Engineer: The target is dienelactone hydrolase from Actinomycetota: MASSILPACVSREFSCWATRKTSPVTVWLRALARQMHGECGGPGVGAVGMCFTGGFALAMMVDDVLLAPVLSQPSLPFALSKRHKRDLGISDEDLAQVKARCAAEPELRLLGLRFSNDRLSPPERFQHLKEELGDSFVAVEIDSSPGNEWGNRKAAHSVLTEDLKDEPGHPTKDALDQVLALFREKLLTN

The starting minibinder is: MKRFRFRLIRFPPSGGYIVAVIFTDDDDDEEEKEVSNRFLDKIEKELIRKENKKPVVIIIFFFRRR

Structure prediction before any mutation:
């Protein structure tokens, strides 16, 4: 590429998403977002994390360049206990800054997506996000219980990719449309 | 052996970017890449092509191991 934005990022990443502590990867992702915004222009950036990376956009909200954060089936920390199921994967300091930002910007929204039967992305984590961020957190939960009317498999997990059914009226399609609407609102307005 | 791969997808006419950061333990991830590419194509089609004049930066993070 003639205009590389990331000069050879080959850092190893091995413990950050397996613990409840601030990840150096999220610091790096914030730097990436700032650099891309500086090179590209526009009002800011959108970010979508999925599964093991699903929670990373939350910590990125510390920076005001992130206008459209999406957490899709956030699966870290692993849901090994009642405490871990609620754990948001963010330091207390970063969470306090995110909460302050949400209070200062009442139009800011964090979009969360999960299947209701997904044990890898526990409902307690979304409940905790709602407790901390209130109306700023918009949860999209899609029925994947056994026998659900949508044909979602019991182990459905990947809302925007593998388990997406691109059919009018399907709740996974509606979830995708909500992500796109958030991006249009935040990234394509003057 | 935790590492990631970086893909930069440019749309020079609009100046917009989709940046895919792929975390992986595995050097062979063809099927996951195909599914991810369809999602990237949908973002591109709906946001970047329709809005040809506005630069858009979207960063998408994947993990390829299930």
């Amino acid at each position: 590429m003639a205009s590389s934005i990331l000069p050879a990022c080959v850092s190893r990443e091995f413990s950050c998403w397996a613990t409840r502590k601030t990840s150096p990867v999220t610091v790096w992702l914030r730097a990436l977002a700032r650099q891309m915004h500086g090179e590209c222009g526009g009002p800011g950036v959108g970010a979508v994390g999925m599964c093991f990376t699903g929670g990373f956009a939350l910590a990125m909200m510390v920076d005001d360049v992130l206008l459209a954060p999406v957490l899709s089936q956030p699966s870290l920390p692993f849901a090994l206990s009642k405490r871990h199921k609620r754990d948001l994967g963010i330091s207390d300091e970063d969470l306090a800054q995110v909460k302050a930002r949400c209070a200062a910007e009442p139009e800011l929204r964090l979009l969360g997506l999960r299947f209701s039967n997904d044990r890898l992305s526990p409902p307690e984590r979304f409940q905790h996000l709602k407790e901390e961020l209130g109306d700023s957190f918009v949860a999209v939960e899609i029925d994947s219980s056994p026998g659900n009317e949508w044909g979602n498999r019991k182990a459905a997990h990947s809302v925007l990719t593998e388990d997406l059914k691109d059919e009018p009226g399907h709740p996974t399609k509606d979830a995708l449309d909500q992500v796109l609407a958030l991006f249009r609102e935040k990234l394509l307005t003057n | 052996m935790k590492r990631f791969r970086f893909r930069l997808i440019r749309f020079p006419p609009s100046g917009g970017y989709i940046v895919a950061v792929i975390f992986t333990d595995d050097d062979d991830d063809e099927e996951e890449k195909e599914v991810s590419n369809r999602f990237l194509d949908k973002i591109e089609k709906e946001l970047i092509r329709k809005e040809n004049k506005k630069p858009v930066v979207i960063i998408i993070f994947f993990f390829r191991r299930r």

How does it sit?

Analyst: All structures and outcomes here are computed predictions, not measurements. The binder's third strand pairs with the target's backbone at Gly46 and Val48. Its helix lies against target Leu176, Leu180 and Phe183, while its second strand covers target Trp28 and Met36. Each variant builds on the running best, initially this design.

Engineer: Are the binder substitutions Phe6→Val and Pro55→Lys favourable or unfavourable for binding?

Analyst: Neither; they look neutral in the prediction and are not kept. In the first strand, position 6 trades target Leu6 for Trp28. In the third, Lys55 keeps proline's contact with target Cys40 but loses Gly41.

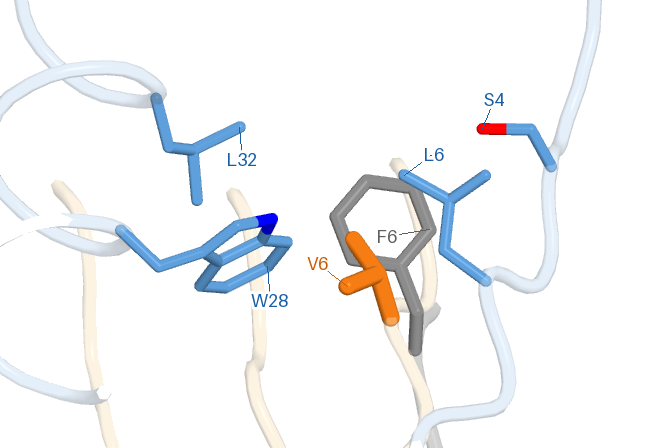
Phe6→Val near target Leu6 and Trp28, with the old side chain gray, the new one orange and target residues blue. Here and below, any dashes link polar atoms that lie close in one sampled model; only those that persist from model to model count as bonds in the text.

Engineer: Is binding preserved with Lys2→Tyr and Phe4→Ile?

Analyst: Yes, predicted binding is essentially preserved, and the running best stands. In the first strand, position 2 moves from target Phe14 to Val10, and position 4 loses target Trp28, suggesting that neither original contact is essential here.

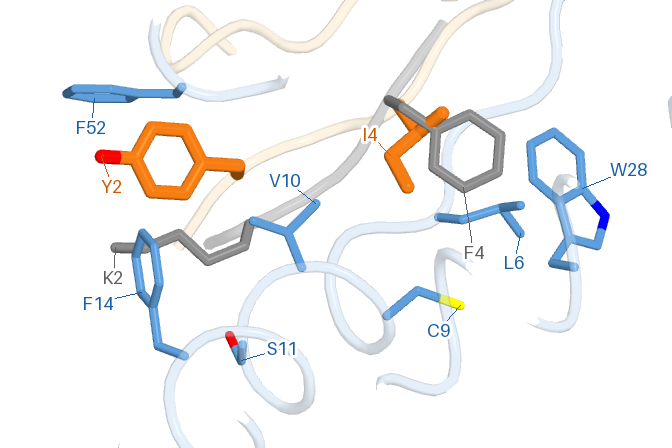
Lys2→Tyr and Phe4→Ile near target Val10, Phe14 and Trp28.

Engineer: Would Lys42→Gln and Pro55→Ala be worth keeping?

Analyst: Yes, predicted binding improves, making this the running best. Helix position 42 gives up its salt bridge to target Asp166, and Ala55 only grazes target Cys40. The pose shifts, with binder Lys53 hydrogen-bonding to target Thr189 and Asn190, and the third strand slides along by one residue. Removing proline may free that strand, but neither substitution is isolated.

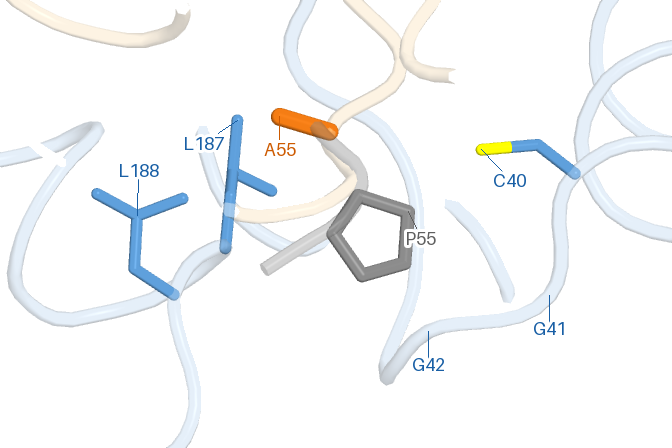
Pro55→Ala near target Cys40, Leu187 and Leu188.

Engineer: Do Glu32→Lys and Phe62→Tyr help or hurt?

Analyst: Neither, by the prediction, so they are left out. Loop position 32 goes from no steady contact to brushing target Glu162. In the third strand, Tyr62 retains the aromatic ring and its packing on target Cys51 and Phe52.

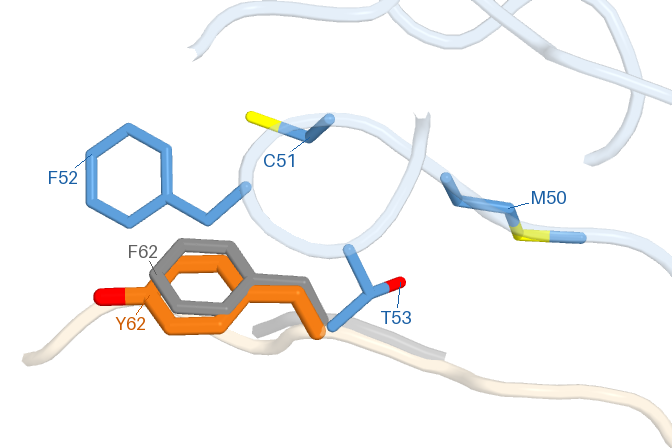
Phe62→Tyr near target Cys51 and Phe52.

Engineer: Does binding hold up with Phe6→Leu and Phe61→Asn?

Analyst: No, predicted binding is reduced, and both are dropped. Leu6 only skims target Trp28, where phenylalanine packs. In the third strand, the small, polar Asn61 gives up packing on target Met50. Either loss of nonpolar contact could be responsible.

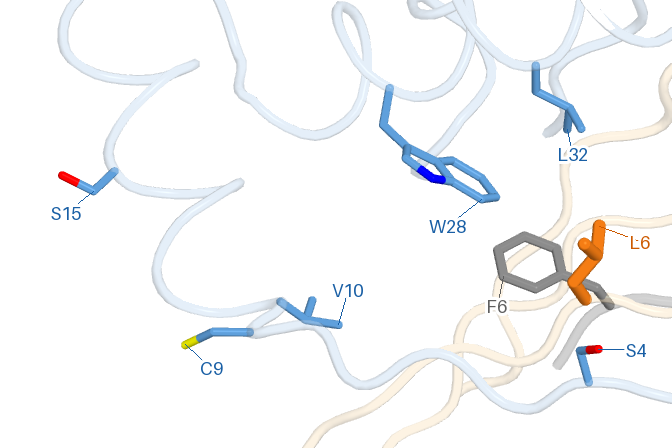
Phe6→Leu near target Trp28 and Leu32.

Engineer: Would Ile43→Trp and Ile58→Phe be worth adopting?

Analyst: No, predicted binding declines sharply. In the running best, helix residue Ile43 rests on target Phe183, while Ile58 meets target Ala33 and pairs with Gly46 and Val48. The variant has no reliable placement, so crowding by the larger rings is only a guess.

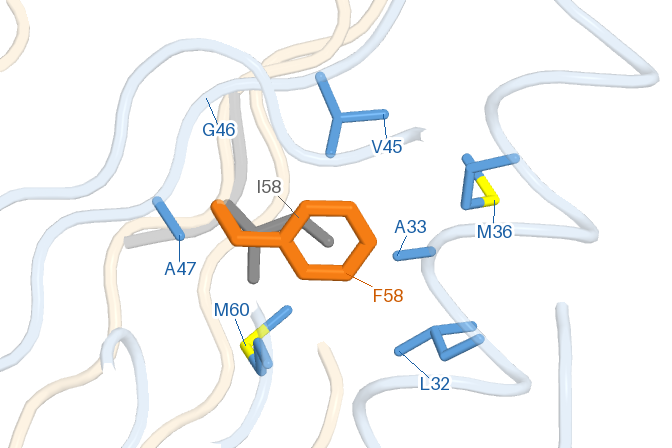
Ile58→Phe near target Ala33, Met36 and Gly46.

Engineer: Are Val21→Ile and Glu46→Asp favourable or unfavourable?

Analyst: They look neutral in the model, and the running best stays. In the second strand, Ile21 keeps target Trp28 but loses Leu29. On the helix, the shorter Asp46 loses the salt bridge to target Arg184, which therefore seems dispensable.

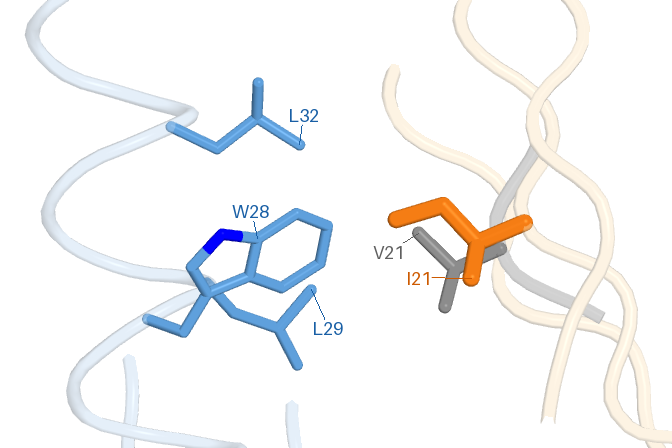
Val21→Ile near target Trp28 and Leu29.

Engineer: Is binding preserved with Ala55→Val and Ile60→Trp?

Analyst: No, it is predicted to fall, so neither stays. Val55 packs more fully on target Cys40. However, Trp60 loses isoleucine's packing on target Leu29, Thr53 and Phe56, along with its backbone hydrogen bonds, and the pose shifts. Tryptophan may be too bulky for that third-strand site.

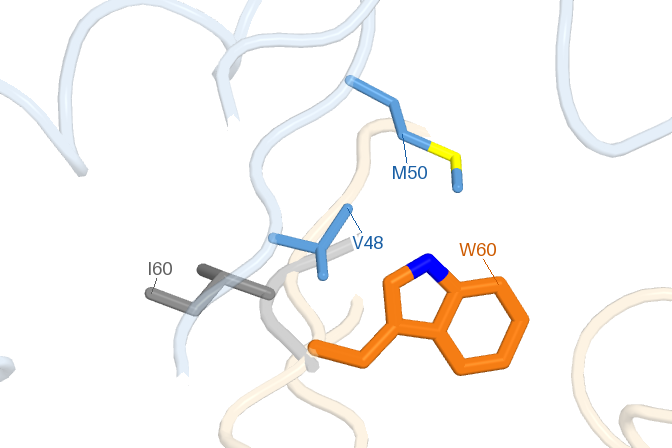
Ile60→Trp near target Val48 and Met50, with the old binder laid onto the new pose.

Engineer: Would Ile59→Val and Phe62→Met be worth keeping?

Analyst: Not especially; predicted binding barely changes. The shorter Val59 loosens the third strand's contact with target Val48. Met62 loses target Cys51 but keeps Phe52 and adds Thr53 in a shifted pose, so a ring appears optional there.

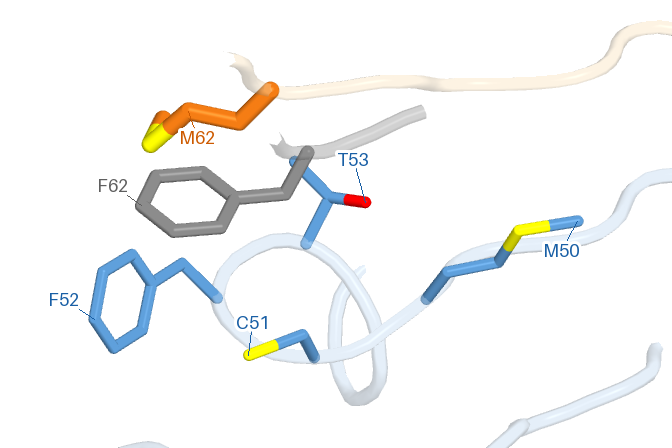
Phe62→Met near target Cys51, Phe52 and Thr53.

Engineer: Which way do Leu47→Met and Phe61→Ile move binding?

Analyst: The prediction is unfavourable, and both are set aside. On the helix, Met47 keeps target Leu188 but loses Phe183 and Arg184. Ile61, like asparagine earlier, hardly reaches target Met50. That hints that position 61 prefers phenylalanine, though neither replacement comes alone.

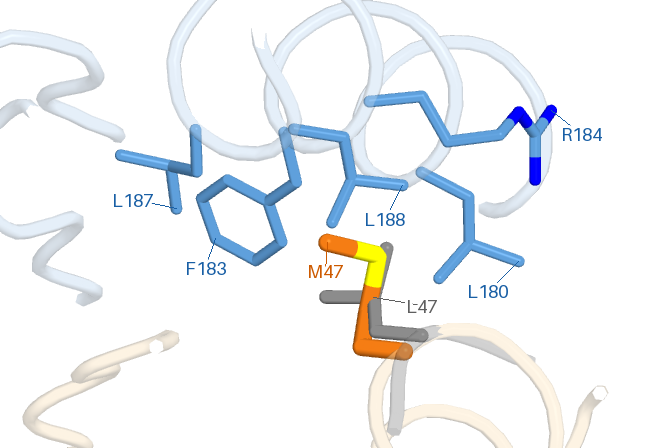
Leu47→Met near target Phe183, Arg184 and Leu188.

Engineer: Is binding maintained with Gly15→Ala and Val57→Ala?

Analyst: No, predicted binding is greatly reduced, so the running best stands. Second-strand position 15 grazes target Cys40 either way. Position 57 leaves target Phe183 for Met36, Cys40, Val45 and Gly46, its partners in the starting design. The third strand may be slipping back without valine to anchor it.

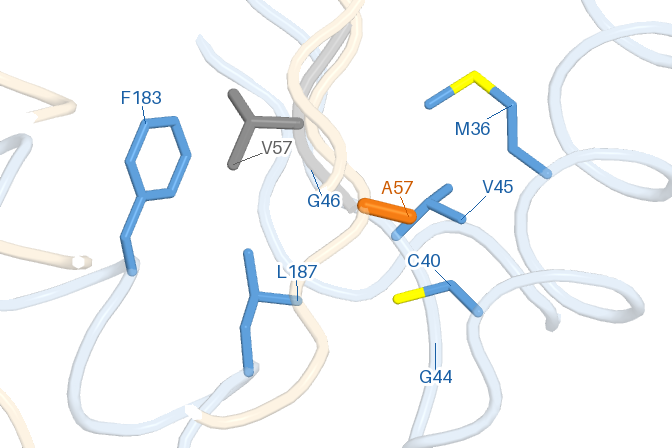
Val57→Ala near target Met36, Val45 and Phe183.

Engineer: Would Phe6→Ala and Lys53→Arg be worth adopting?

Analyst: No, predicted binding declines. Ala6 still touches target Trp28, though it offers less surface. In the loop, Arg53 keeps target Leu188 and Asn190 but loses the hydrogen bond to Thr189. Binder Ile60 also loses its backbone bond to target Met50, so the cause is hard to place.

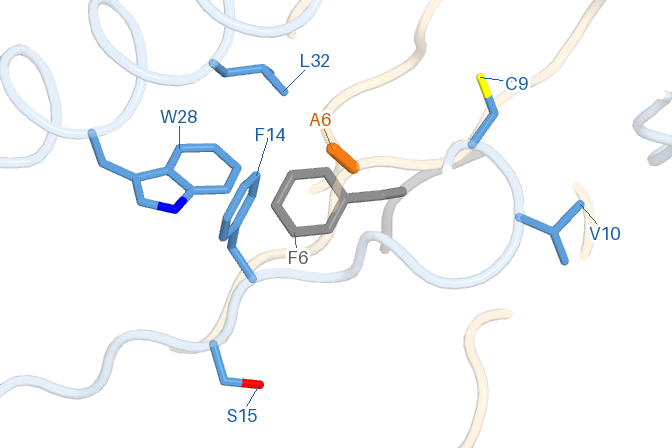
Phe6→Ala near target Trp28 and Leu32.

Engineer: Are Lys2→Ile and Leu8→Ile favourable or unfavourable?

Analyst: Favourable in the prediction, and this becomes the running best. Position 2 goes from no steady contact to brushing target Trp17, which binder Phe23 now meets too. Ile8 keeps leucine's packing on target Met36. These small gains explain little, although isoleucine's preference for strands may steady the first strand.

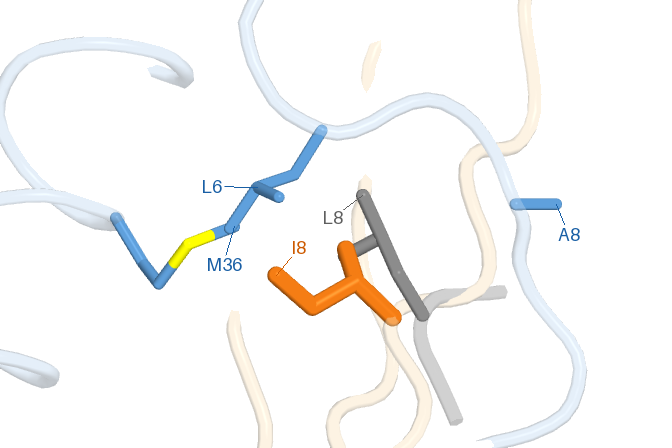
Leu8→Ile near target Met36.

Engineer: Is binding preserved with Ile8→Thr and Arg66→Lys?

Analyst: No, predicted binding drops, and neither is carried forward. Thr8 leaves target Met36 for Leu6, perhaps because a hydroxyl suits that nonpolar patch poorly. At the binder's tail, Lys66 no longer sits near the like charge of target Arg153, but gains no steady contact.

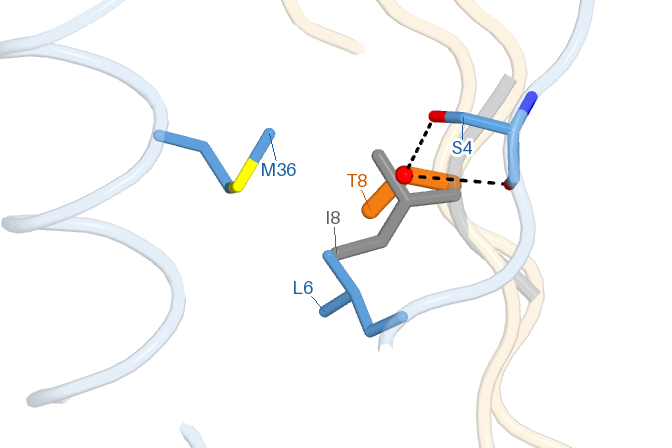
Ile8→Thr near target Leu6 and Met36.

Engineer: Would Ile9→Thr and Val35→Ala be worth keeping?

Analyst: Yes, predicted binding improves, giving a new running best. Where isoleucine has no steady partner, Thr9 packs on target Cys9 and hydrogen-bonds to Ser11. Helix position 35 still meets target Thr161 and Glu162. The pose shifts, and binder Ile2 pairs with the backbone of target Ala18. Threonine may help align the first strand, though alanine could contribute too.

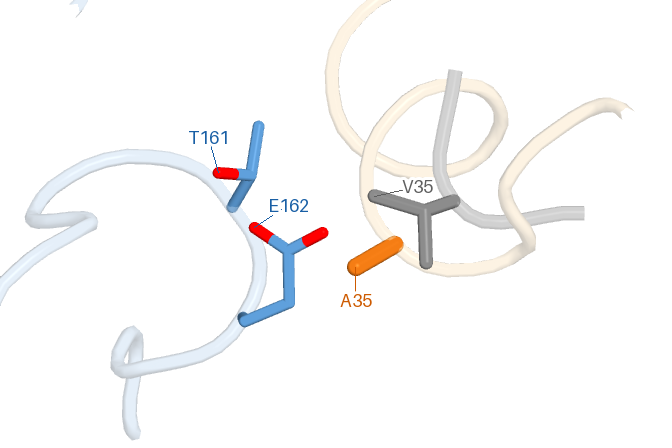
Val35→Ala near target Thr161 and Glu162.

Engineer: Do Tyr17→Gln and Arg49→Lys help or hurt?

Analyst: They are predicted to hurt badly and are discarded. In the second strand, Gln17 keeps target Cys40 but loses Met36, and the first strand loses its hold on target Trp17 and Ala18. Helix position 49 has no steady contact either way, so the missing ring is the likelier cause.

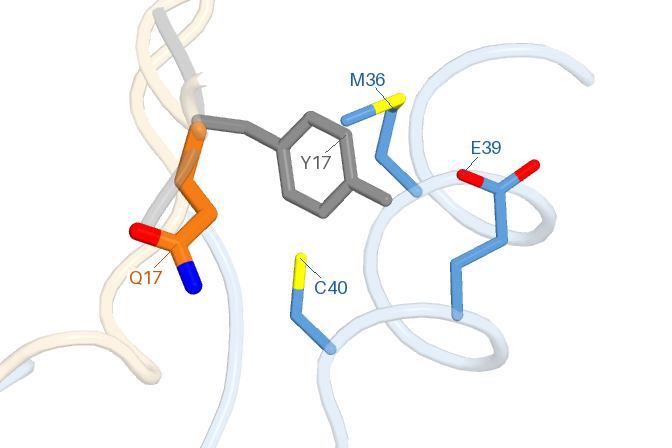
Tyr17→Gln near target Met36 and Cys40.

Engineer: Does binding hold up with Phe6→Val and Phe62→Tyr?

Analyst: Yes, it is essentially preserved in the model, leaving the running best unchanged. Val6 loses packing on target Phe14 and Cys16, but keeps Trp28 and the backbone bond to Phe14. Tyr62 still meets target Phe52. Both substitutions again appear tolerated.

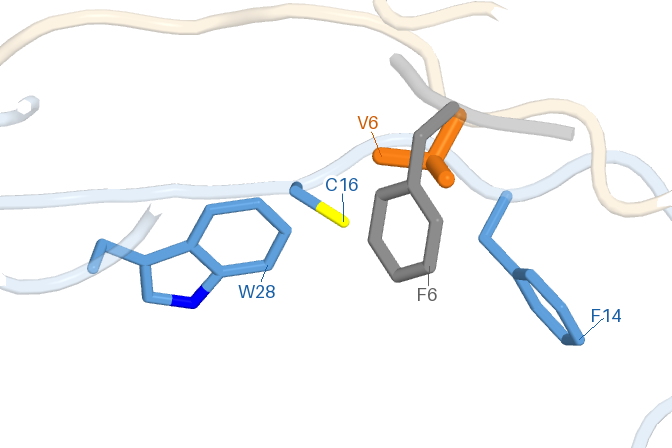
Phe6→Val near target Phe14, Cys16 and Trp28.

Engineer: Would Phe11→Asp and Ile60→Leu be worth adopting?

Analyst: No, predicted binding declines steeply. Asp11 loses phenylalanine's packing on target Cys9, the pose shifts, and the first strand loses backbone bonds to target Cys16 and Ala18. Leu60 retains all of isoleucine's partners, so suspicion falls on the charged aspartate, without proof.

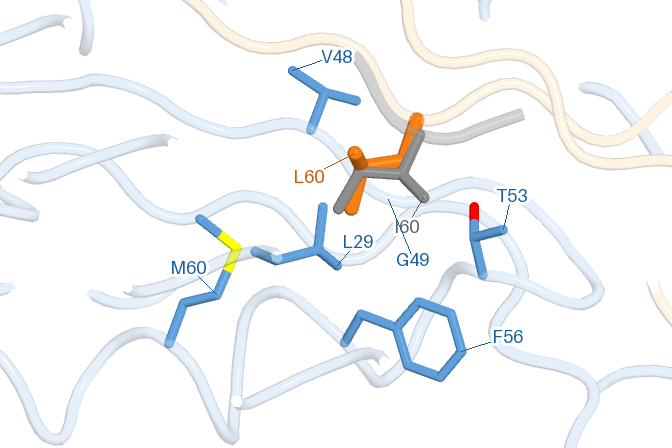
Ile60→Leu near target Leu29, Thr53 and Phe56.

Engineer: Which design comes out best overall?

Analyst: The one carrying Lys2→Ile, Leu8→Ile, Ile9→Thr, Val35→Ala, Lys42→Gln and Pro55→Ala. It is predicted to bind far better than the start, with a confidently modelled interface: MIRFRFRITRFPPSGGYIVAVIFTDDDDDEEEKEASNRFLDQIEKELIRKENKKAVVIIIFFFRRR

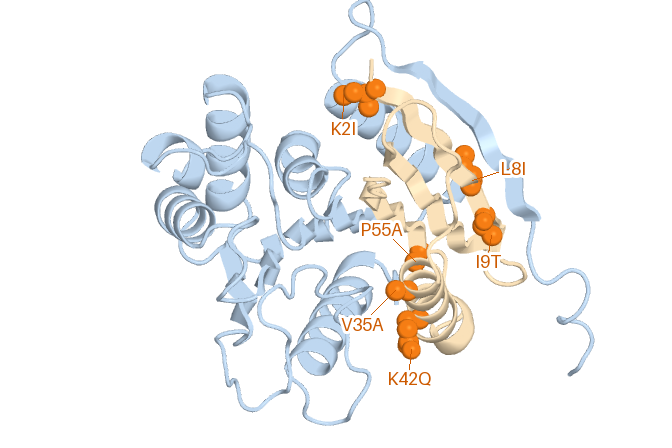
The final complex, with the target pale blue, the binder pale orange and side chains that differ from the start as orange spheres.

Engineer: What does this target want from a binder?

Analyst: The predictions favor backbone pairing along two target strands, backed by nonpolar packing. The binder's first strand follows target Val10 to Ala18, with Ile8 on target Met36, Thr9 hydrogen-bonding to target Ser11 and Phe11 on target Cys9. The third strand follows target Gly46 to Met50, with branched aliphatic side chains at binder positions 56 to 60 and phenylalanine at 61. Binder Tyr17 covers target Met36, while Phe39, Ile43 and Leu47 hold the helix against the target's nonpolar face around Leu176 and Phe183.

Binder position 6 accepts phenylalanine or valine, 62 accepts phenylalanine, tyrosine or methionine, and the salt bridges from 42 and 46 seem expendable. Because substitutions come in pairs, individual blame is inferred, but the predictions favor avoiding large rings at 43, 58 and 60, alanine at 57, and threonine, aspartate, glutamine and asparagine at 8, 11, 17 and 61 respectively.